# A nanobody against a histidine kinase/HSP90-like ATPase domain

The target was a histidine kinase/HSP90-like ATPase domain-containing protein from Eubacteriales, and the sequence used may represent just one domain of it. Its binding site was largely helical, with an acidic stretch lying beside a more hydrophobic one. The binder was a nanobody of 115 residues.

Target sequence: MNRMSLTVPASDEWGLVVRTSLGAVGVMANLSLDVIDDLRSAVEEAFDLVTHQERLVEKVTLSCKIEDGLIHIILEAQRAPDAQACDLMDPEVAQLIIGTLVTEVKLEGDQCGIYTVKMSLPTGA

Starting nanobody: QVQLQESGGGLVQAGGSLRLSCAVSGIDFSRAFPYWYRQAPGKQRELVAIINYRGYALYADSAKGRFTISRDNTKNTVYLQMDNLKPEDTAVYYCNAYRRGVEYWGQGTQVTVSS

This is the structural model for those sequences.
């Protein structure tokens, strides 16, 4: 079973580690260089989306698996335990943008922001 | 400081064409996602078109076939070519860009289509 998981601090420099790791997964899944670049960009946007919310985010976990000709990718924020009142956020543009880069995207969130991004795309030949 | 400067709006007769331009500075435009919104008087704003860094574009149903979004990364500029304009296209058109979780808005340019 082809799967991996990686947890990093929620900072820009560690977002690079997430993007780079997923680039390597893309190579293992026989993606073209253009598709790998799009995947890295989608993950960059997803990482920024889950870390730039109103609740403090401490860590981000990347999970991916390769199953039945698809790559499944989940980016999850570990938010601080305190709940605060937050304004409603509208993820419409983020959903559209990530959707131009991968085959399927689903966002999970609450009024404070998006805490999970799920993406999938086909493996290469 | 991020700046989005729209130009090219104005008055045009129905069936005519306009090309909107938006110069973007203060962000890495080559990795940004520029898009256009519009808002007619008394109506909710609506997305018109969005383009990614590879040139893949998405259009609202009302714009498909008549409008074309494009980008020039050497000039940090996004364009909206609007053809076969109709009175219902009358609105303020806003240039926008998305980069790293932040939406940036221009001040808008008026497009008026007379019958």
């Amino acid at each position: 079973m082809n799967r991996m998981s990686l947890t990093v601090p929620a900072s820009d420099e560690w977002g690079l580690v997430v993007r780079t790791s997923l680039g390597a997964v893309g190579v293992m899944a026989n993606l073209s260089l253009d598709v790998i670049d799009d995947l890295r960009s989608a993950v960059e946007e997803a990482f920024d989306l889950v870390t730039h919310q109103e609740r403090l985010v401490e860590k981000v976990t990347l999970s991916c698996k390769i199953e039945d000709g698809l790559i499944h990718i989940i980016l999850e924020a570990q938010r601080a335990p305190d709940a605060q009142a937050c304004d409603l956020m509208d993820p419409e543009v983020a959903q559209l943008i990530i959707g131009t880069l991968v085959t399927e995207v689903k966002l999970e969130g609450d009024q404070c922001g998006i805490y999970t991004v799920k993406m999938s795309l086909p493996t290469g030949a | 400081q991020v700046q989005l400067q729209e130009s090219g709006g104005g008055l045009v007769q129905a069936g005519g064409s306009l090309r909107l331009s938006c110069a973007v500075s203060g962000i890495d435009f080559s990795r940004a996602f520029p898009y256009w919104y519009r808002q007619a008087p008394g109506k909710q704003r609506e997305l018109v078109a969005i383009i990614n860094y590879r040139g893949y574009a998405l259009y609202a149903d009302s714009a498909k076939g008549r409008f074309t979004i494009s980008r020039d990364n050497t000039k940090n500029t996004v364009y909206l070519q609007m053809d076969n304009l109709k009175p219902e296209d009358t609105a303020v058109y806003y240039c926008n860009a998305y980069r790293r979780g932040v939406e940036y808005w221009g001040q808008g340019t008026q497009v008026t289509v007379s019958s």

Residues are numbered sequentially along each chain, not by an antibody scheme. Every structure and outcome here was computed: a prediction of the complex, rather than a laboratory measurement, settled each verdict.

In the starting model, the binder's Arg31, Arg54 and Arg100 formed salt bridges along the acidic stretch, from the target's Asp34 to Asp48. The binder's Phe33, Tyr35, Ile50 and Tyr98 covered the hydrophobic surface around the target's Val93, Ile97 and Leu101. At each step, a script made one or more changes to the running best, and the variant was compared with that design.

## The CDR1 and CDR2 face

Step 1 made the change F33I in CDR1, which was computed to be strongly unfavorable. The binder's Phe33 had rested against the target's Glu45, Ile97 and Leu101, spanning the acidic and hydrophobic stretches. With isoleucine, the nanobody could not be placed reliably. A shorter, branched side chain probably could not cover the same surface as a flat ring, and the starting design remained the running best.

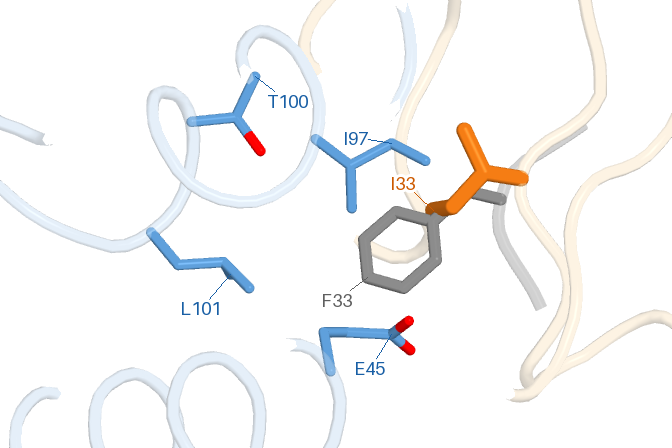
F33I beside the target's Glu45, Ile97, Thr100 and Leu101, with the old side chain in gray, the new one in orange and target residues in blue. These views use one predicted model apiece and draw its polar contacts as dashes; some don't hold up in repeat predictions, and the text doesn't count them.

Step 2 combined F33Y in CDR1 with Y53R and Y56G in CDR2, and the variant was predicted to bind more tightly. The binder's Tyr33 still lay against the target's Glu45 and Ile97, and added a hydrogen bond to Glu45. At binder position 53, tyrosine had hydrogen-bonded to the target's Asp38 and Ser41, whereas arginine formed salt bridges with Glu44 and Glu45. Position 56 only grazed the target's Thr100, before and after.

Nearby, the binder's Arg31 gained a salt bridge to the target's Glu44 and lost its hydrogen bond to Ser41, while the binder's Arg54 gave up some contact with Asp34 and Asp37. A hydroxyl and a positive charge both suit an acidic surface, although this step could not apportion the credit. All three changes were carried forward.

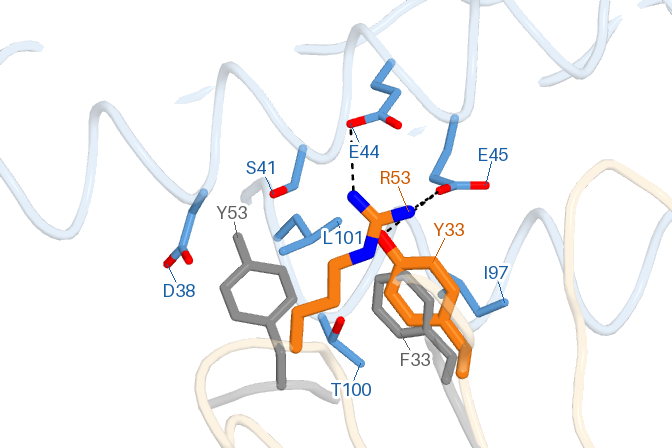
F33Y and Y53R among the target's Asp38, Ser41, Glu44, Glu45, Ile97 and Leu101.

Step 3 tried Y35R in CDR1 and gave a large predicted loss. The binder's Tyr35 had leaned on the target's Val93, and the arginine variant yielded no dependable model of the complex. Although the site was acidic overall, this position faced a hydrophobic part, where a charge would presumably be poorly compensated.

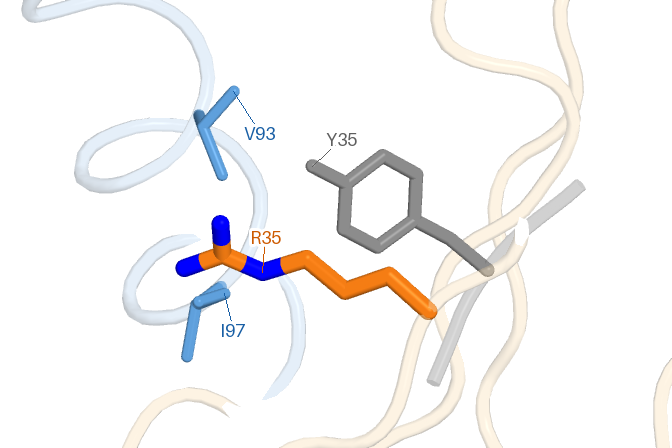
Y35R near the target's Val93 and Ile97.

In step 4, R31S and Y35L in CDR1, together with N52L in CDR2, underperformed badly in silico. The binder's Arg31 had paired with the target's Glu44, and its Tyr35 had covered Val93. Its Asn52 had hydrogen-bonded to the target's Thr100, including the backbone, and touched Leu101. The variant had no well-defined position on the target. A charge, a ring and a hydrogen-bonding amide had gone at once, so any of them could have been responsible.

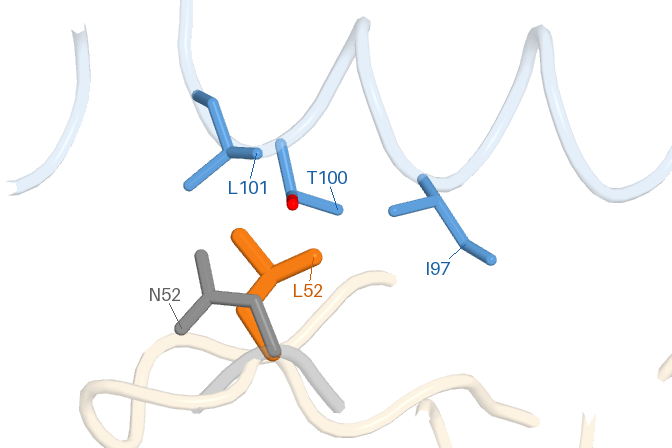
N52L near the target's Ile97, Thr100 and Leu101, with the variant superposed on the earlier design.

## Aromatic and charged positions across the three loops

Step 5 introduced Y98E in CDR3, a change expected to reduce affinity sharply. The binder's Tyr98 had sat on the target's Val93, Ala94 and Ile97, and with glutamate the binding geometry became uncertain. The likely cost was twofold: a broad nonpolar contact was removed, and a negative charge was brought toward an already acidic site.

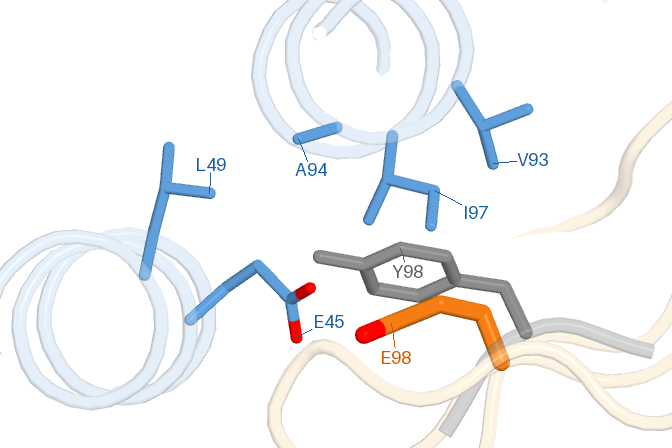
Y98E with the target's Glu45, Leu49, Val93, Ala94 and Ile97.

Step 6 joined Y33F and R53Y, both returns to the starting residues, with V102R in CDR3. The set was computed to be highly unfavorable, and no credible complex emerged. The reversions removed the hydroxyl and the charge with which the binder had engaged the target's Glu44 and Glu45. Yet Phe33 and Tyr53 had worked together in the starting nanobody, so Arg102, or the absence of the original Tyr56, may have contributed. The binder's Val102 had made no persistent contact, and the contacts alone did not explain so large a loss.

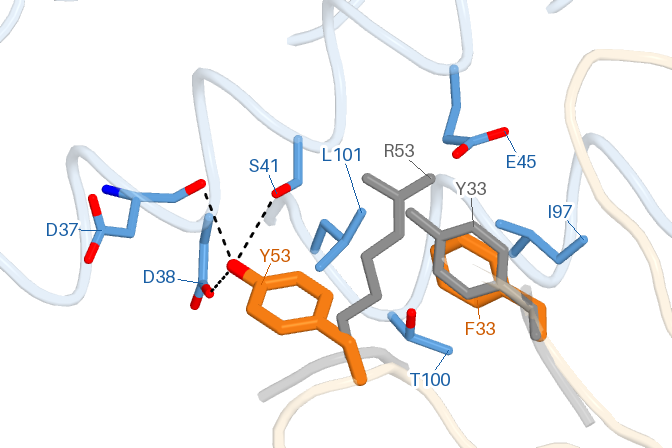
Y33F and R53Y near the target's Asp37, Asp38, Ser41, Glu45, Ile97 and Leu101.

With Y33M, R53K and G56I, the variant of step 7 was predicted to bind far more weakly. Its placement was too uncertain for new contacts to be read. Methionine lacked the ring and hydroxyl that the binder's Tyr33 had presented to the target's Ile97 and Glu45. Lysine kept the charge of Arg53 but not its broad guanidinium group, and isoleucine added bulk where glycine had skirted the target's Thr100. These possible causes could not be separated.

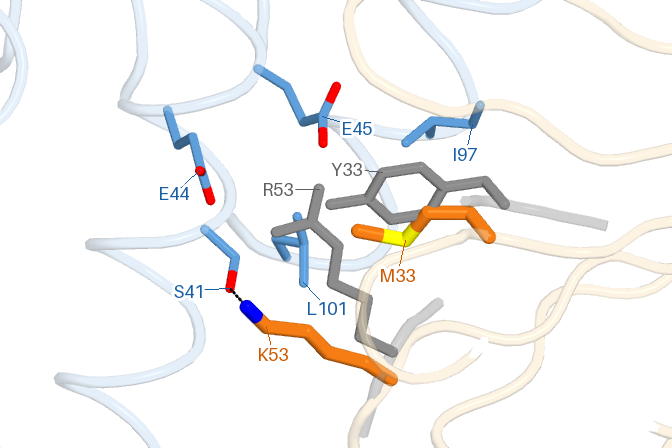
Y33M and R53K beside the target's Ser41, Glu44, Glu45, Ile97 and Leu101.

Step 8 made the single change R100S in CDR3, for a large predicted loss. The binder's Arg100 had formed salt bridges with the target's Asp12 and Asp48, whereas serine scarcely reached Asp48. Elsewhere, the binder's Tyr33 lost its hydrogen bond to Glu45 and its Tyr98 lost contact with Ala94, though framework Leu47 came to rest on the target's Leu96. The long, positive side chain appeared to anchor this end of the interface.

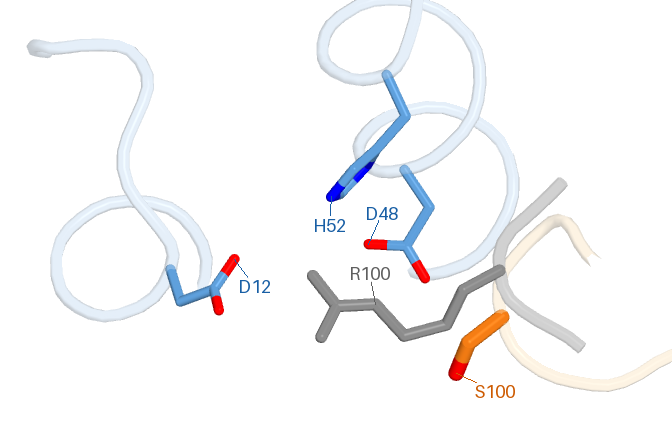
R100S with the target's Asp12, Asp48 and His52.

The changes of step 9, Y33R, I50T and Y98N, were together expected to reduce affinity greatly. The binder's Tyr33, Ile50 in CDR2 and Tyr98 had all converged on the target's Ile97. Each became more polar, and the prediction no longer settled on an arrangement. Stripping the nonpolar cover from Ile97 was a plausible cause, though no one change could be blamed.

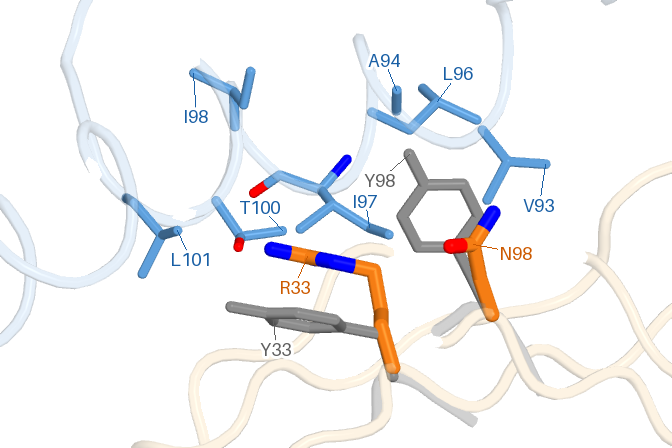
Y33R and Y98N near the target's Val93, Ala94, Leu96, Ile97 and Leu101, with the variant overlaid on the earlier design.

Step 10 brought R54K and L58I in CDR2 and R100L in CDR3, and this variant underperformed by a wide margin in silico. The binder's Arg54 had paired with the target's Asp34 and Asp38, and its Leu58 had lain against Leu96 and Thr100. No trustworthy complex was obtained. Given step 8, removing the charge of the binder's Arg100 may have been enough, so the two conservative changes could not be judged. The step 2 design was still the running best.

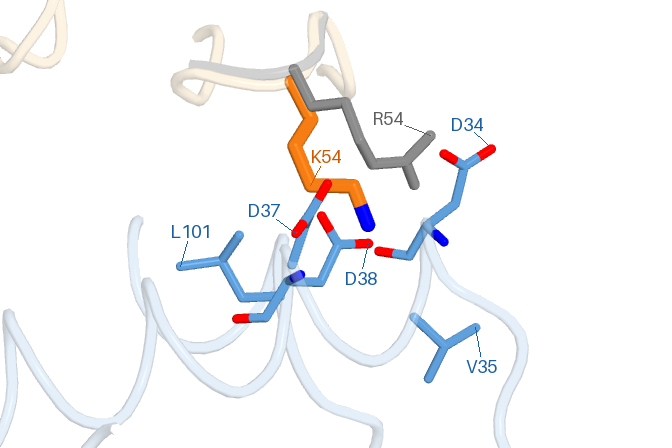
R54K near the target's Asp34, Asp37 and Asp38, with the variant aligned to the earlier design.

## The CDR3 loop and its neighbors

Step 11 combined R53F in CDR2 with G101V and V102I in CDR3, and the result outperformed the running best in silico. The binder's Phe53 exchanged the salt bridges to the target's Glu44 and Glu45 for packing against Asp37 and Ser41. The binder's Tyr33 lost its hydrogen bond to Glu45 but touched Leu101.

In CDR3, the binder's Gly101 had only brushed the target's Met89, whereas Val101 nestled against Asp48, Leu49 and His52. Ile102 made no lasting contact. Valine seemed to fill space that glycine had left empty, but this step alone could not establish that as the cause. All three changes entered the running best.

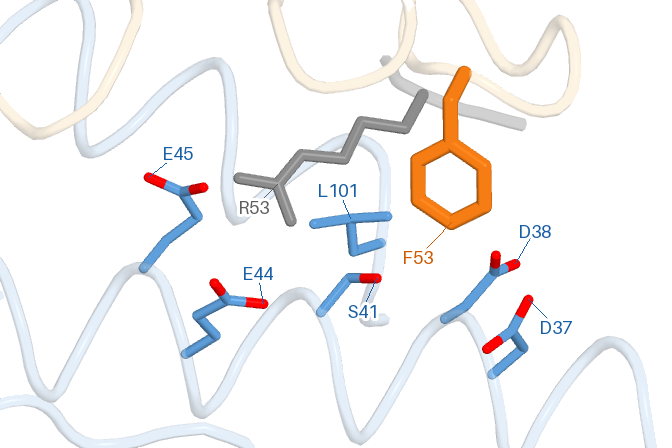
R53F among the target's Asp37, Asp38, Ser41, Glu44 and Glu45.

Step 12, comprising Y33L, Y35W and E103L, was computed to be very unfavorable. The binder's Tyr33 had spanned the target's Glu45, Ile97 and Leu101, while its Tyr35 and its CDR3 residue Glu103 had both touched Val93. The variant could not be positioned with confidence. Loss of the ring at position 33 echoed step 1, but crowding by tryptophan or removal of the glutamate could also have mattered.

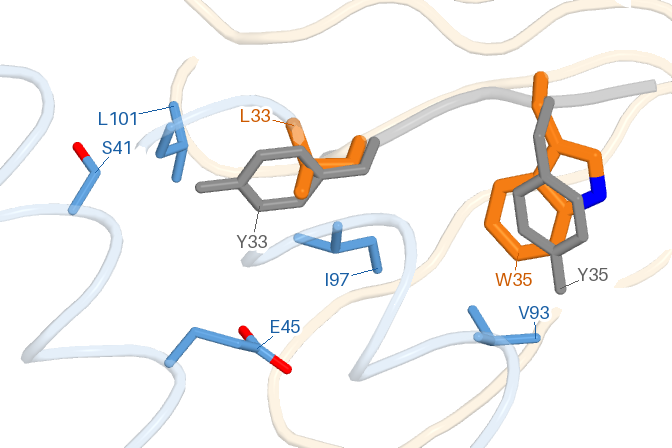
Y33L and Y35W near the target's Glu45, Val93, Ile97 and Leu101.

A steep predicted loss followed R54T, G56D and E103G in step 13. The binder's Arg54 had formed salt bridges with the target's Asp34, Asp37 and Asp38 and a hydrogen bond to the Asp34 backbone. The variant's binding mode was unresolved. Removing that arginine and adding an aspartate nearby probably made CDR2 a poorer match for the acidic cluster, while glycine at 103 left no side chain to meet the target's Val93. The individual effects remained unknown.

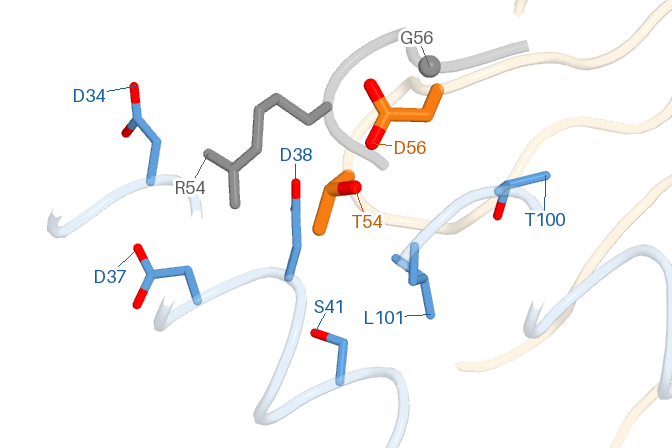
R54T and G56D near the target's Asp34, Asp37, Asp38, Ser41 and Thr100.

Step 14 made the reversion I102V, which was computed to be essentially neutral. Neither side chain held a steady contact with the target, although the binder's Phe53 lost touch with the target's Asp37. The extra methyl group at position 102 therefore seemed to have added little in step 11. The running best kept Ile102.

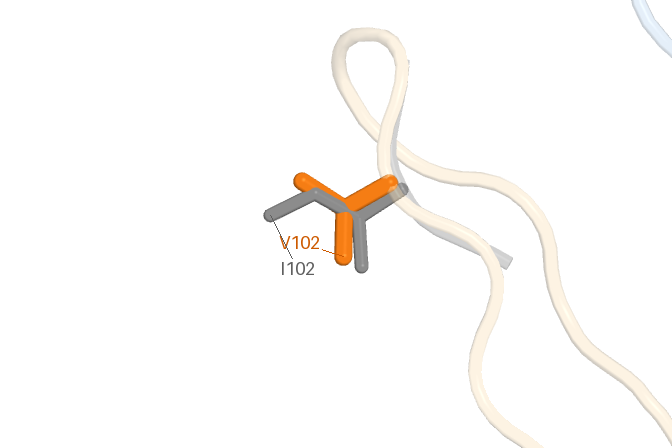
I102V, with no target residue close enough to be drawn.

## The Val93 patch and the acidic stretch

In step 15, E103D was expected to reduce affinity. The binder's Glu103 had packed against the target's Val93, which aspartate hardly reached. Because the charge was unchanged, the loss suggested that length mattered: the additional methylene of glutamate could supply nonpolar contact. Glu103 was retained.

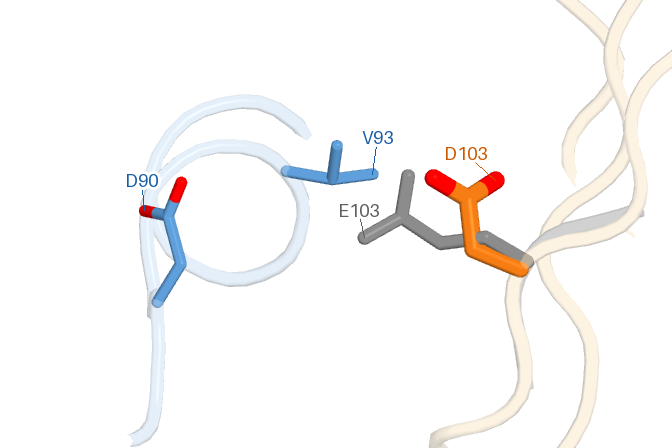
E103D beside the target's Asp90 and Val93.

Step 16 made the reversion F53R and produced a predicted gain. In place of phenylalanine's packing on the target's Asp37 and Ser41, the binder's Arg53 restored the salt bridges to Glu44 and Glu45. The binder's Tyr33 recovered its hydrogen bond to Glu45 while leaving Leu101, and its Leu58 drew away from the target's Thr100.

This single change indicated that arginine suited the glutamate pair better than a nonpolar ring did. Read with step 14, it also pointed to Val101 as the source of the gain in step 11, achieved in spite of Phe53. The variant became the running best.

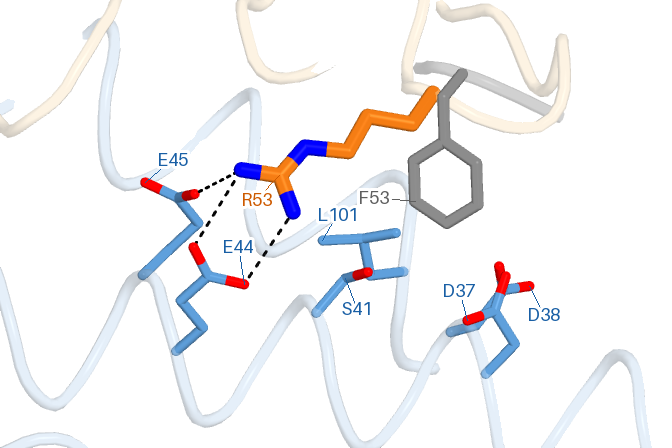
F53R among the target's Asp37, Asp38, Ser41, Glu44 and Glu45.

Step 17 tested Y98L, and the variant was predicted to bind much more weakly. The binder's Tyr98 had covered the target's Val93, Ala94 and Ile97, and leucine left the complex poorly defined. Since both glutamate and leucine had failed as single changes, hydrophobicity alone seemed insufficient here. The size and flat shape of tyrosine probably mattered.

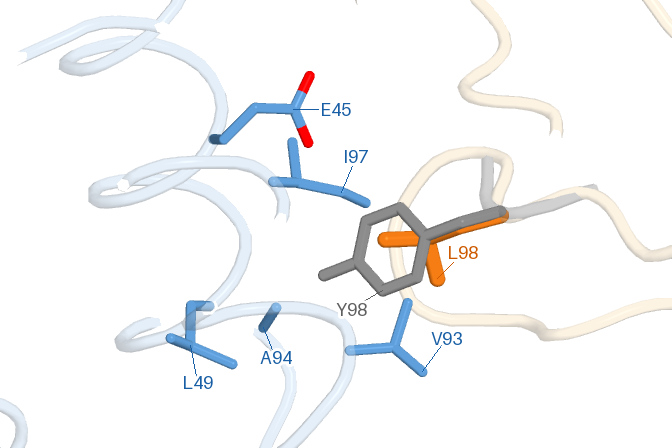
Y98L near the target's Glu45, Leu49, Val93, Ala94 and Ile97, with the variant superposed on the earlier design.

## The complex as a whole

The best design overall was that of step 16, carrying F33Y, Y53R, Y56G, G101V and V102I. It was predicted to bind far more tightly than the starting nanobody, and its interface was modelled with confidence.

Final nanobody: QVQLQESGGGLVQAGGSLRLSCAVSGIDFSRAYPYWYRQAPGKQRELVAIINRRGGALYADSAKGRFTISRDNTKNTVYLQMDNLKPEDTAVYYCNAYRRVIEYWGQGTQVTVSS

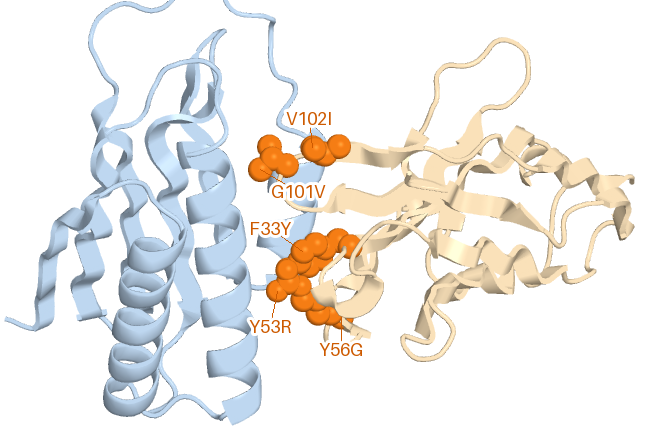
The whole final complex, with the target in pale blue, the binder in pale orange and side chains that differ from the start as orange spheres.

Along the acidic stretch, the predictions favored long, positive side chains on the binder: Arg53 facing the target's Glu44 and Glu45, and Arg100 facing Asp12 and Asp48. The binder's Arg31 and Arg54 extended this pattern toward Glu44, Asp34 and Asp38, while its Asn52 hydrogen-bonded to the target's Thr100. These three had been changed only in combinations, so their importance was less certain.

Over the target's Val93, Ala94 and Ile97, the predictions favored aromatic cover from binder positions 33, 35 and 98, with Tyr33 also able to hydrogen-bond to Glu45. At the margins, they favored a compact hydrophobic residue such as Val101 against the target's Leu49 and His52, and the reach of Glu103 toward Val93. Binder position 102 accepted valine or isoleucine about equally. The changes to avoid, by these predictions, were aliphatic replacements for the rings at 33 and 98, charges at 35 or 98, and shortening of the side chains at 100 and 103.